# A minibinder on the helical face of a transcriptional regulator

The surface this binder covers is mostly helical: a patch of leucine, isoleucine and alanine, with aromatic and polar side chains alongside. It belongs to a helix-turn-helix transcriptional regulator from Spongiibacteraceae.

Target sequence: MIATTFIIDRLNNLYALAAELPQHKYEEEFCRQVSEDFSLAYCQWWGCDGDDVRKRRLLGEYSDSPASKTVVCEFSSGSHGCHRLVFGLMGKSFEMADEAWHALAQGMVAAAHNAQRFVGSRMVSAPADTGVAWLNNDGKLVRFCNAFKAHMLAQLPSWGGASLPFSLPSPDVEGFVWQGLYIRVLHLNEGIRIAAHTDRRATNVLTEREMDVVRCIVDGCSFKEVGRRLGISPSTASSHLYKAYDKLKLRGRAALVHWYSRRESGAA

Starting minibinder, 73 residues: SSSDLLLRNDEGKIVTLLEDFLKNHGPFVQMLKSIGASKDEIAGFIRHVLDNNFPEAPEEAAQRVVERIKAAL

The binder's first helix lies across the target from Thr4 and Leu11 to Phe118, while its second helix meets target Ile8, Asn12 and Tyr15. Nothing here is measured; both structures and outcomes are computer predictions.

Each step makes substitutions in the best binder so far, called the reference, and is judged against it.

## Around target Tyr15 and Ala110

Problem: Binder Asn52, in helix 2, grazes target Asn12 and Ala16, and binder Phe54, in the following loop, grazes target Phe118 and Ser121. Is there any binding penalty from p.Asn52Val with p.Phe54Tyr?

Solution: None; the prediction is a large bonus, and this becomes the reference. The binder shifts, setting Val52 against target Tyr15 and Tyr54 lightly against target Asn114 and Arg117, while binder Phe21 loses contacts. Valine plausibly suits the aromatic ring better than a polar amide would, though neither substitution can be credited alone.

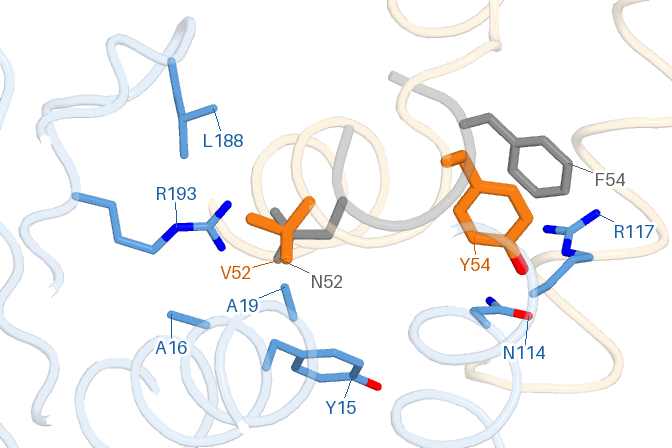
Binder p.Asn52Val and p.Phe54Tyr near target Tyr15, Asn114 and Arg117, with the old binder overlaid on the new pose, old side chains gray, new ones orange and target residues blue. Throughout, dashed lines are the polar contacts of just the one model drawn; only those that persist from model to model count as bonds in the text.

Problem: Binder Phe45, in helix 2, rests on target Leu11 and Tyr15; binder Glu59, in helix 3, makes no lasting contact. Would p.Phe45Tyr with p.Glu59Asp help or hurt the interaction?

Solution: Hurt, and badly, the prediction says. The binder cannot be placed reliably, so there are no new contacts to read. One possible cause is the cost of burying a hydroxyl beside leucine.

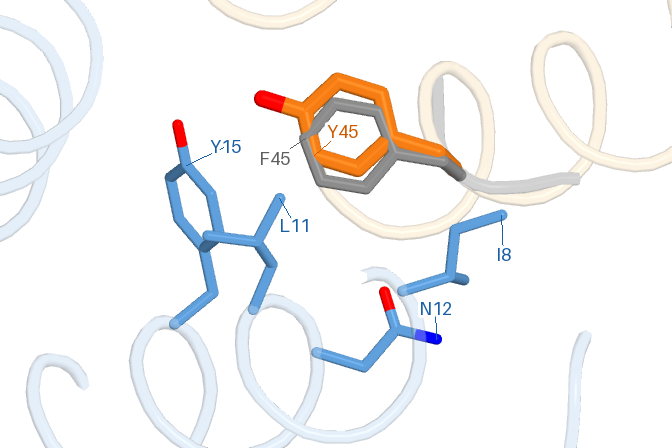
Binder p.Phe45Tyr, overlaid on the reference pose, with target Ile8, Leu11, Asn12 and Tyr15.

Problem: Binder Asn24, in helix 1, sits against target Ala110, and binder Gly36, in a loop, brushes target Thr4. Briefly, what do p.Asn24Ile and p.Gly36Asn do to binding?

Solution: They impair predicted binding. Both positions keep their partners, but binder Asn53 leaves target Tyr15. The loop may need glycine's flexibility, or position 24 may prefer a polar group.

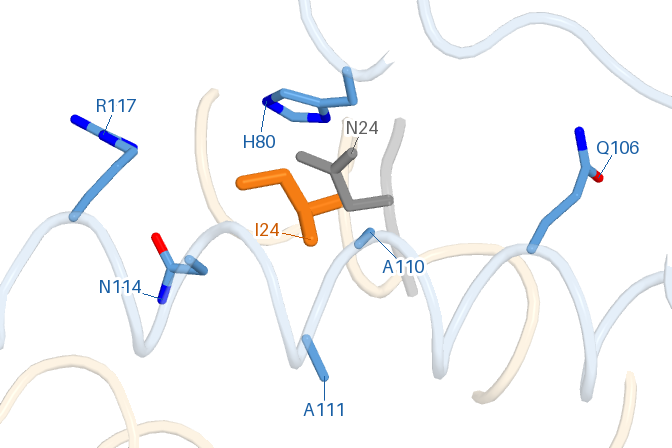
Binder p.Asn24Ile near target Gln106, Ala110 and Asn114.

Problem: Binder Phe45 lies on target Leu11 and Tyr15, while Arg47, on the same binder helix, just reaches target Asn189. Suppose we introduce p.Phe45Ala and p.Arg47Val: what happens to binding?

Solution: Predicted binding decreases sharply. In a shifted pose, binder Ala45 only skims target Ile8 and Asn12, and binder Val47 has no stable partner. A methyl group probably cannot fill the space the ring leaves, although the two effects are not separated.

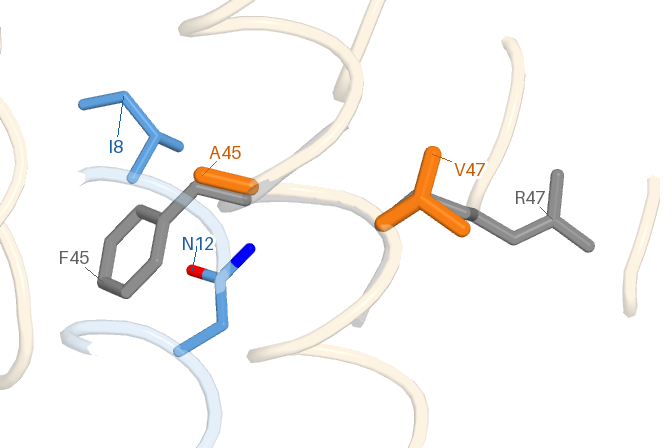
Binder p.Phe45Ala and p.Arg47Val with target Ile8 and Asn12, the old binder overlaid on the new pose.

## The target's first helix and its neighbours

Problem: In binder helix 1, Asn24 meets target Ala110 and Ile35 meets target Thr4 and Ile7. In your opinion, do p.Asn24Leu and p.Ile35Trp push affinity up or down?

Solution: Down, as computed. Binder Leu24 adds target Asn114, binder Trp35 spreads over target Ile2, Ile7, Met96 and Ala100, and the pose moves. Broader contact is no guarantee of a better fit. The indole may displace the helix, or losing the amide at position 24 may again be costly.

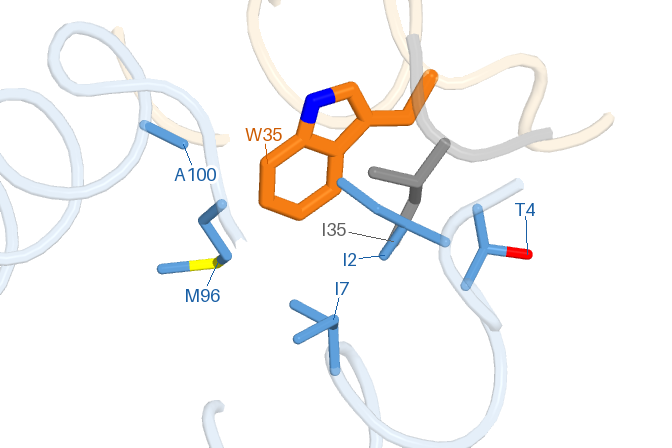
Binder p.Ile35Trp among target Ile2, Thr4, Ile7, Met96 and Ala100.

Problem: In binder helix 2, Arg47 grazes target Asn189 and Val49 leans on target Tyr15. Do p.Arg47His and p.Val49Met carry a binding penalty?

Solution: Yes, a penalty is predicted. Binder His47 finds no regular partner, and binder Met49 stays on target Tyr15 as the pose changes. Compact valine may fit against the ring more easily than long, flexible methionine.

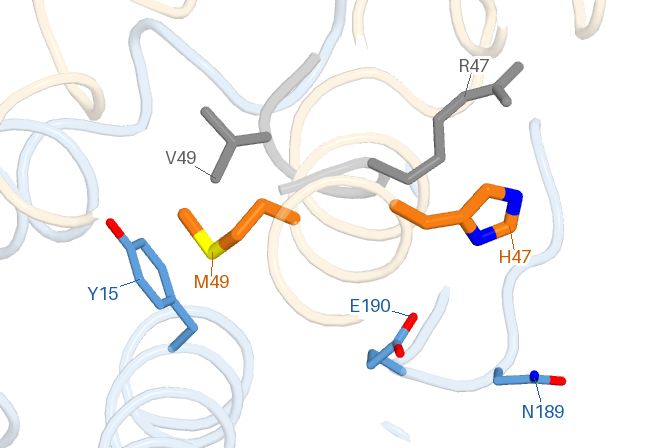
Binder p.Val49Met and p.Arg47His with target Tyr15, Asn189 and Glu190.

Problem: Binder Pro27, in helix 1, touches target Ala103 and Gln106; binder Asp51, in helix 2, has no settled contact. Would p.Pro27Leu with p.Asp51His help or hurt?

Solution: Neither, really: predicted binding is about the same, and the reference stands. Leucine takes over proline's partners and histidine remains unengaged, which suggests some tolerance at both positions in this design.

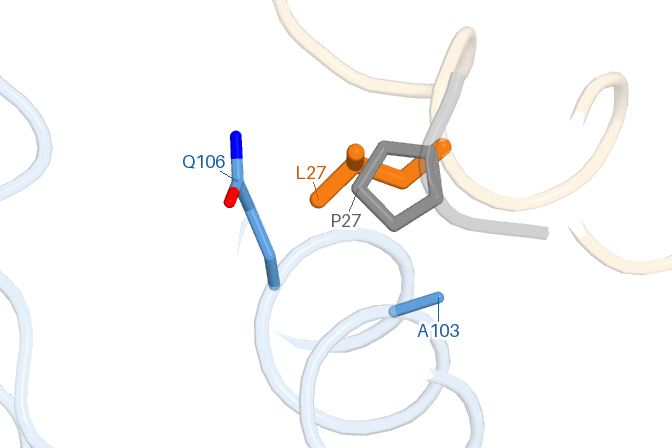
Binder p.Pro27Leu beside target Ala103 and Gln106.

Problem: In binder helix 2, Glu41 lies against target Ile8 and Arg47 brushes target Asn189. In short, how do p.Glu41Met and p.Arg47Thr affect binding?

Solution: No real effect is predicted, and neither is kept. Binder Met41 covers target Thr4, Thr5 and Ile8, and binder Thr47 settles on target Asn189. Packing lost by binder Ile35 and Ala37 may offset these gains.

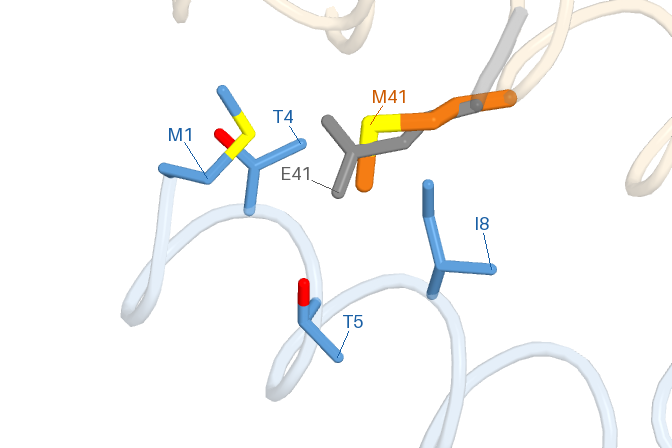
Binder p.Glu41Met with target Met1, Thr4, Thr5 and Ile8.

Problem: Binder Leu32, in helix 1, contacts target Ile8, and binder Val49 contacts target Tyr15. If we introduce p.Leu32Ile and p.Val49Pro, what becomes of binding?

Solution: It falls steeply in the prediction, and no dependable arrangement emerges. Proline lacks the backbone NH that a helix uses for hydrogen bonding, so damage to helix 2 is a reasonable suspect. Isoleucine's branching could also contribute.

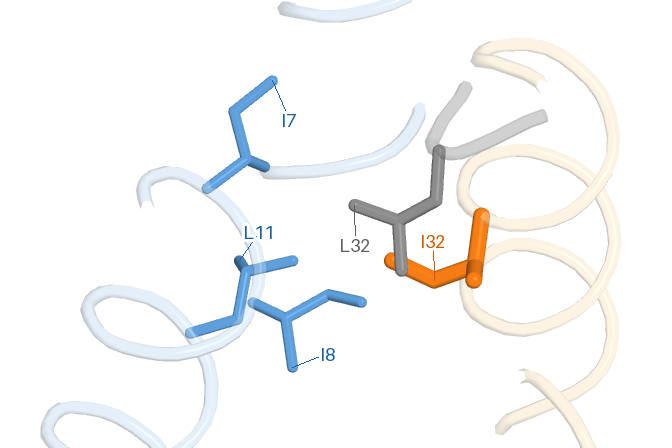
Binder p.Leu32Ile near target Ile7, Ile8 and Leu11.

Problem: Binder Leu32 still rests on target Ile8, and binder Glu59 has no consistent partner. Which way do you think p.Leu32Phe and p.Glu59Asp move affinity?

Solution: Up, by prediction, and both enter the reference. Binder Phe32 spans target Ile8 and Leu11, and binder His48 gains target Glu190. Since binder Asp59 remains unengaged, the ring's wider hydrophobic cover is the likelier cause. Aspartate's presence here also points to p.Phe45Tyr as the trouble in the earlier pairing.

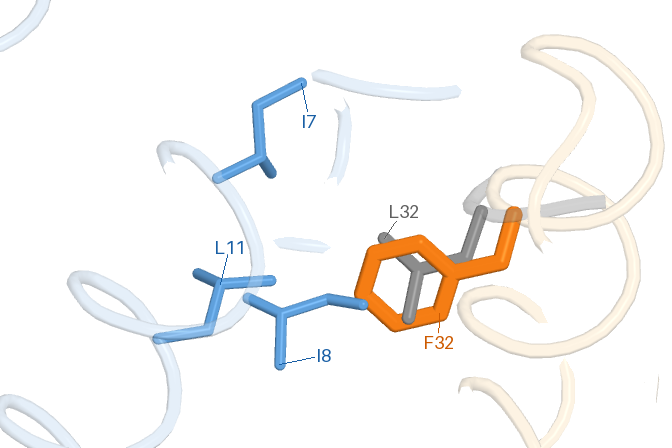
Binder p.Leu32Phe near target Ile7, Ile8 and Leu11.

## The end of binder helix 2

Problem: In this reference, binder Asp51 hydrogen-bonds to target Asn189, and binder Asn53 nestles against target Tyr15, Ala111 and Asn114. Is there a binding cost to p.Asp51Ser with p.Asn53Ile?

Solution: Yes, a large predicted one. Binder Ser51 merely skims target Leu188, while binder Ile53 meets target Tyr15 and Phe118 and forms a backbone hydrogen bond to target Arg122. The pose shifts, and binder His25 loses its hydrogen bond to target Tyr15. The lost polar contacts may have helped align the helices.

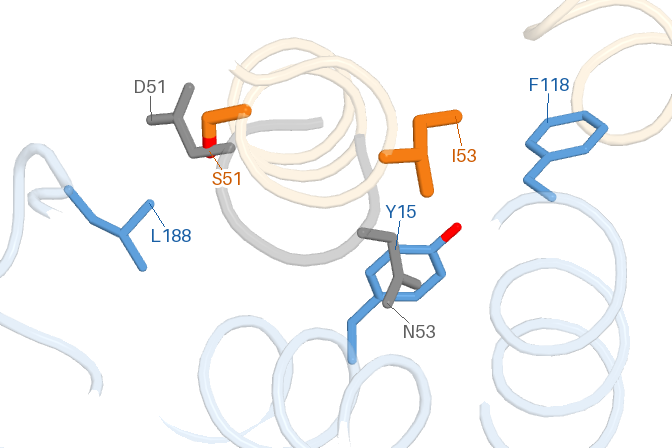
Binder p.Asn53Ile and p.Asp51Ser with target Tyr15, Phe118 and Leu188, the old binder overlaid on the new pose.

## Between target Leu11 and Ala100

Problem: In binder helix 1, Met31 touches target Ala100 and Phe32 covers target Ile8 and Leu11. Would p.Met31Phe with p.Phe32Leu help or hurt the interaction?

Solution: Hurt, by a wide predicted margin. Binder Phe31 adds target Met96, but binder Leu32 gives up target Leu11. Apparently a phenyl ring at position 31 cannot stand in for one at 32, though it may also carry its own cost.

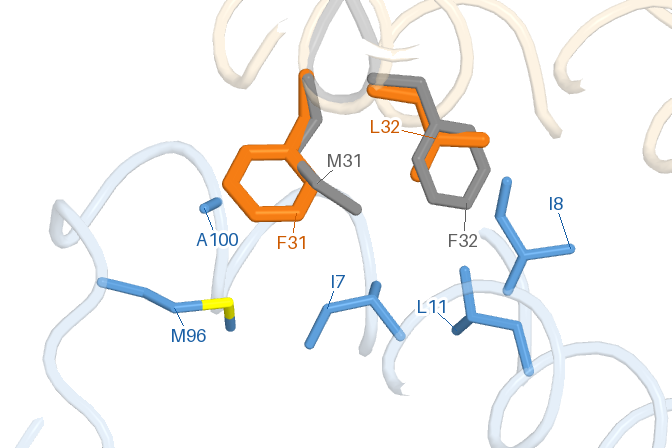
Binder p.Met31Phe and p.Phe32Leu with target Ile8, Leu11, Met96 and Ala100.

Problem: Binder Phe28, also in helix 1, contacts target Leu11, Tyr15, Ala103 and Leu104; binder Met31 contacts target Ala100. Briefly, what do p.Phe28Val and p.Met31Trp mean for binding?

Solution: They improve predicted binding and join the reference. Binder Val28 keeps only target Ala103, while binder Trp31 reaches target Ile7, Leu11, Met96 and Ala100. Binder Tyr54 also gains a hydrogen bond to target Asn114. The smaller valine may make room for the indole one helical turn away, but neither is tested alone.

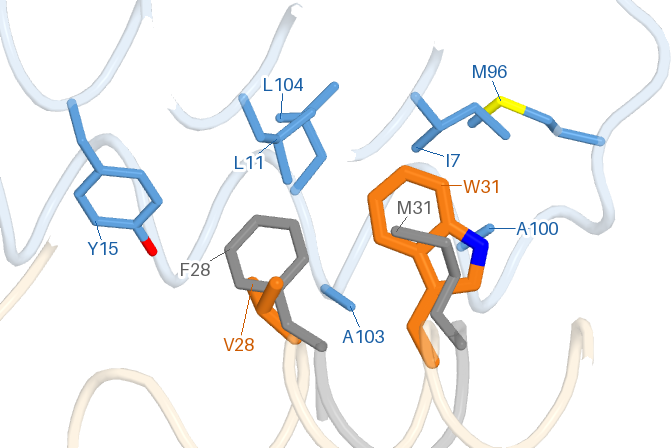
Binder p.Phe28Val and p.Met31Trp among target Ile7, Leu11, Met96, Ala100 and Ala103.

## The binder's loops

Problem: Binder Ala37 lightly touches target Thr4 and Ile8, and binder Tyr54 hydrogen-bonds to target Asn114. Suppose we make p.Ala37Leu and p.Tyr54Val: what happens to binding?

Solution: Expected binding decreases greatly, and the binder has no trustworthy placement. Leucine might crowd the loop, and valine's side chain cannot hydrogen-bond, but there are no contacts to confirm either idea.

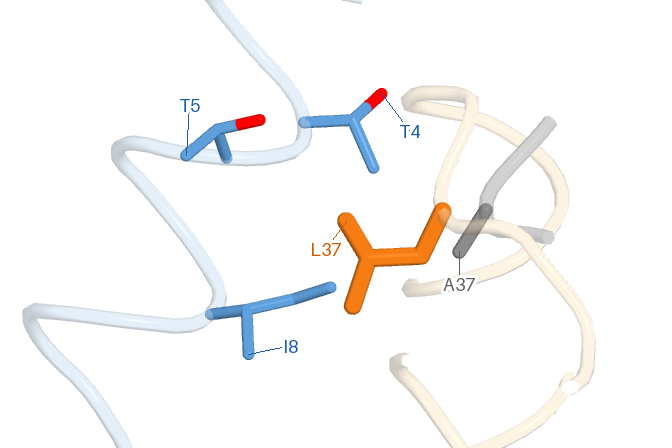
Binder p.Ala37Leu, overlaid on the reference pose, with target Thr4, Thr5 and Ile8.

## The whole interface

The best design carries p.Phe28Val, p.Met31Trp, p.Leu32Phe, p.Asn52Val, p.Phe54Tyr and p.Glu59Asp. It is predicted to bind far better than the start, with a confidently modelled interface.

Final sequence: SSSDLLLRNDEGKIVTLLEDFLKNHGPVVQWFKSIGASKDEIAGFIRHVLDVNYPEAPDEAAQRVVERIKAAL

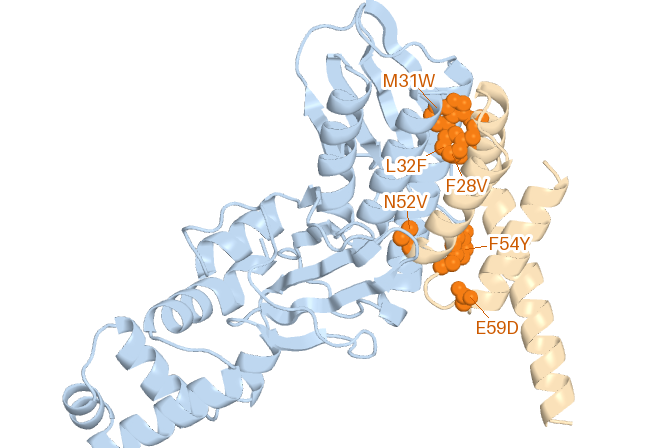
The final complex, with the target pale blue, the binder pale orange and side chains that differ from the start as orange spheres.

So what does this target want? The predictions favor aromatic side chains at binder positions 31 and 32, tryptophan and phenylalanine, over the hydrophobic patch around target Ile7 and Leu11, with a small valine at binder position 28. Around target Tyr15, they favor nonpolar packing from binder Phe45, Val49 and Val52, plus a hydrogen bond from binder His25. They also favor keeping binder Asn24 and Asn53 polar, and binder Tyr54 within bonding reach of target Asn114.

Binder positions 27, 41 and 59 appear more forgiving. Because the substitutions come in pairs, the warnings are tentative: avoid shrinking binder Phe45 or giving it a hydroxyl, putting proline or a long side chain at position 49, and adding bulk at positions 35 to 37.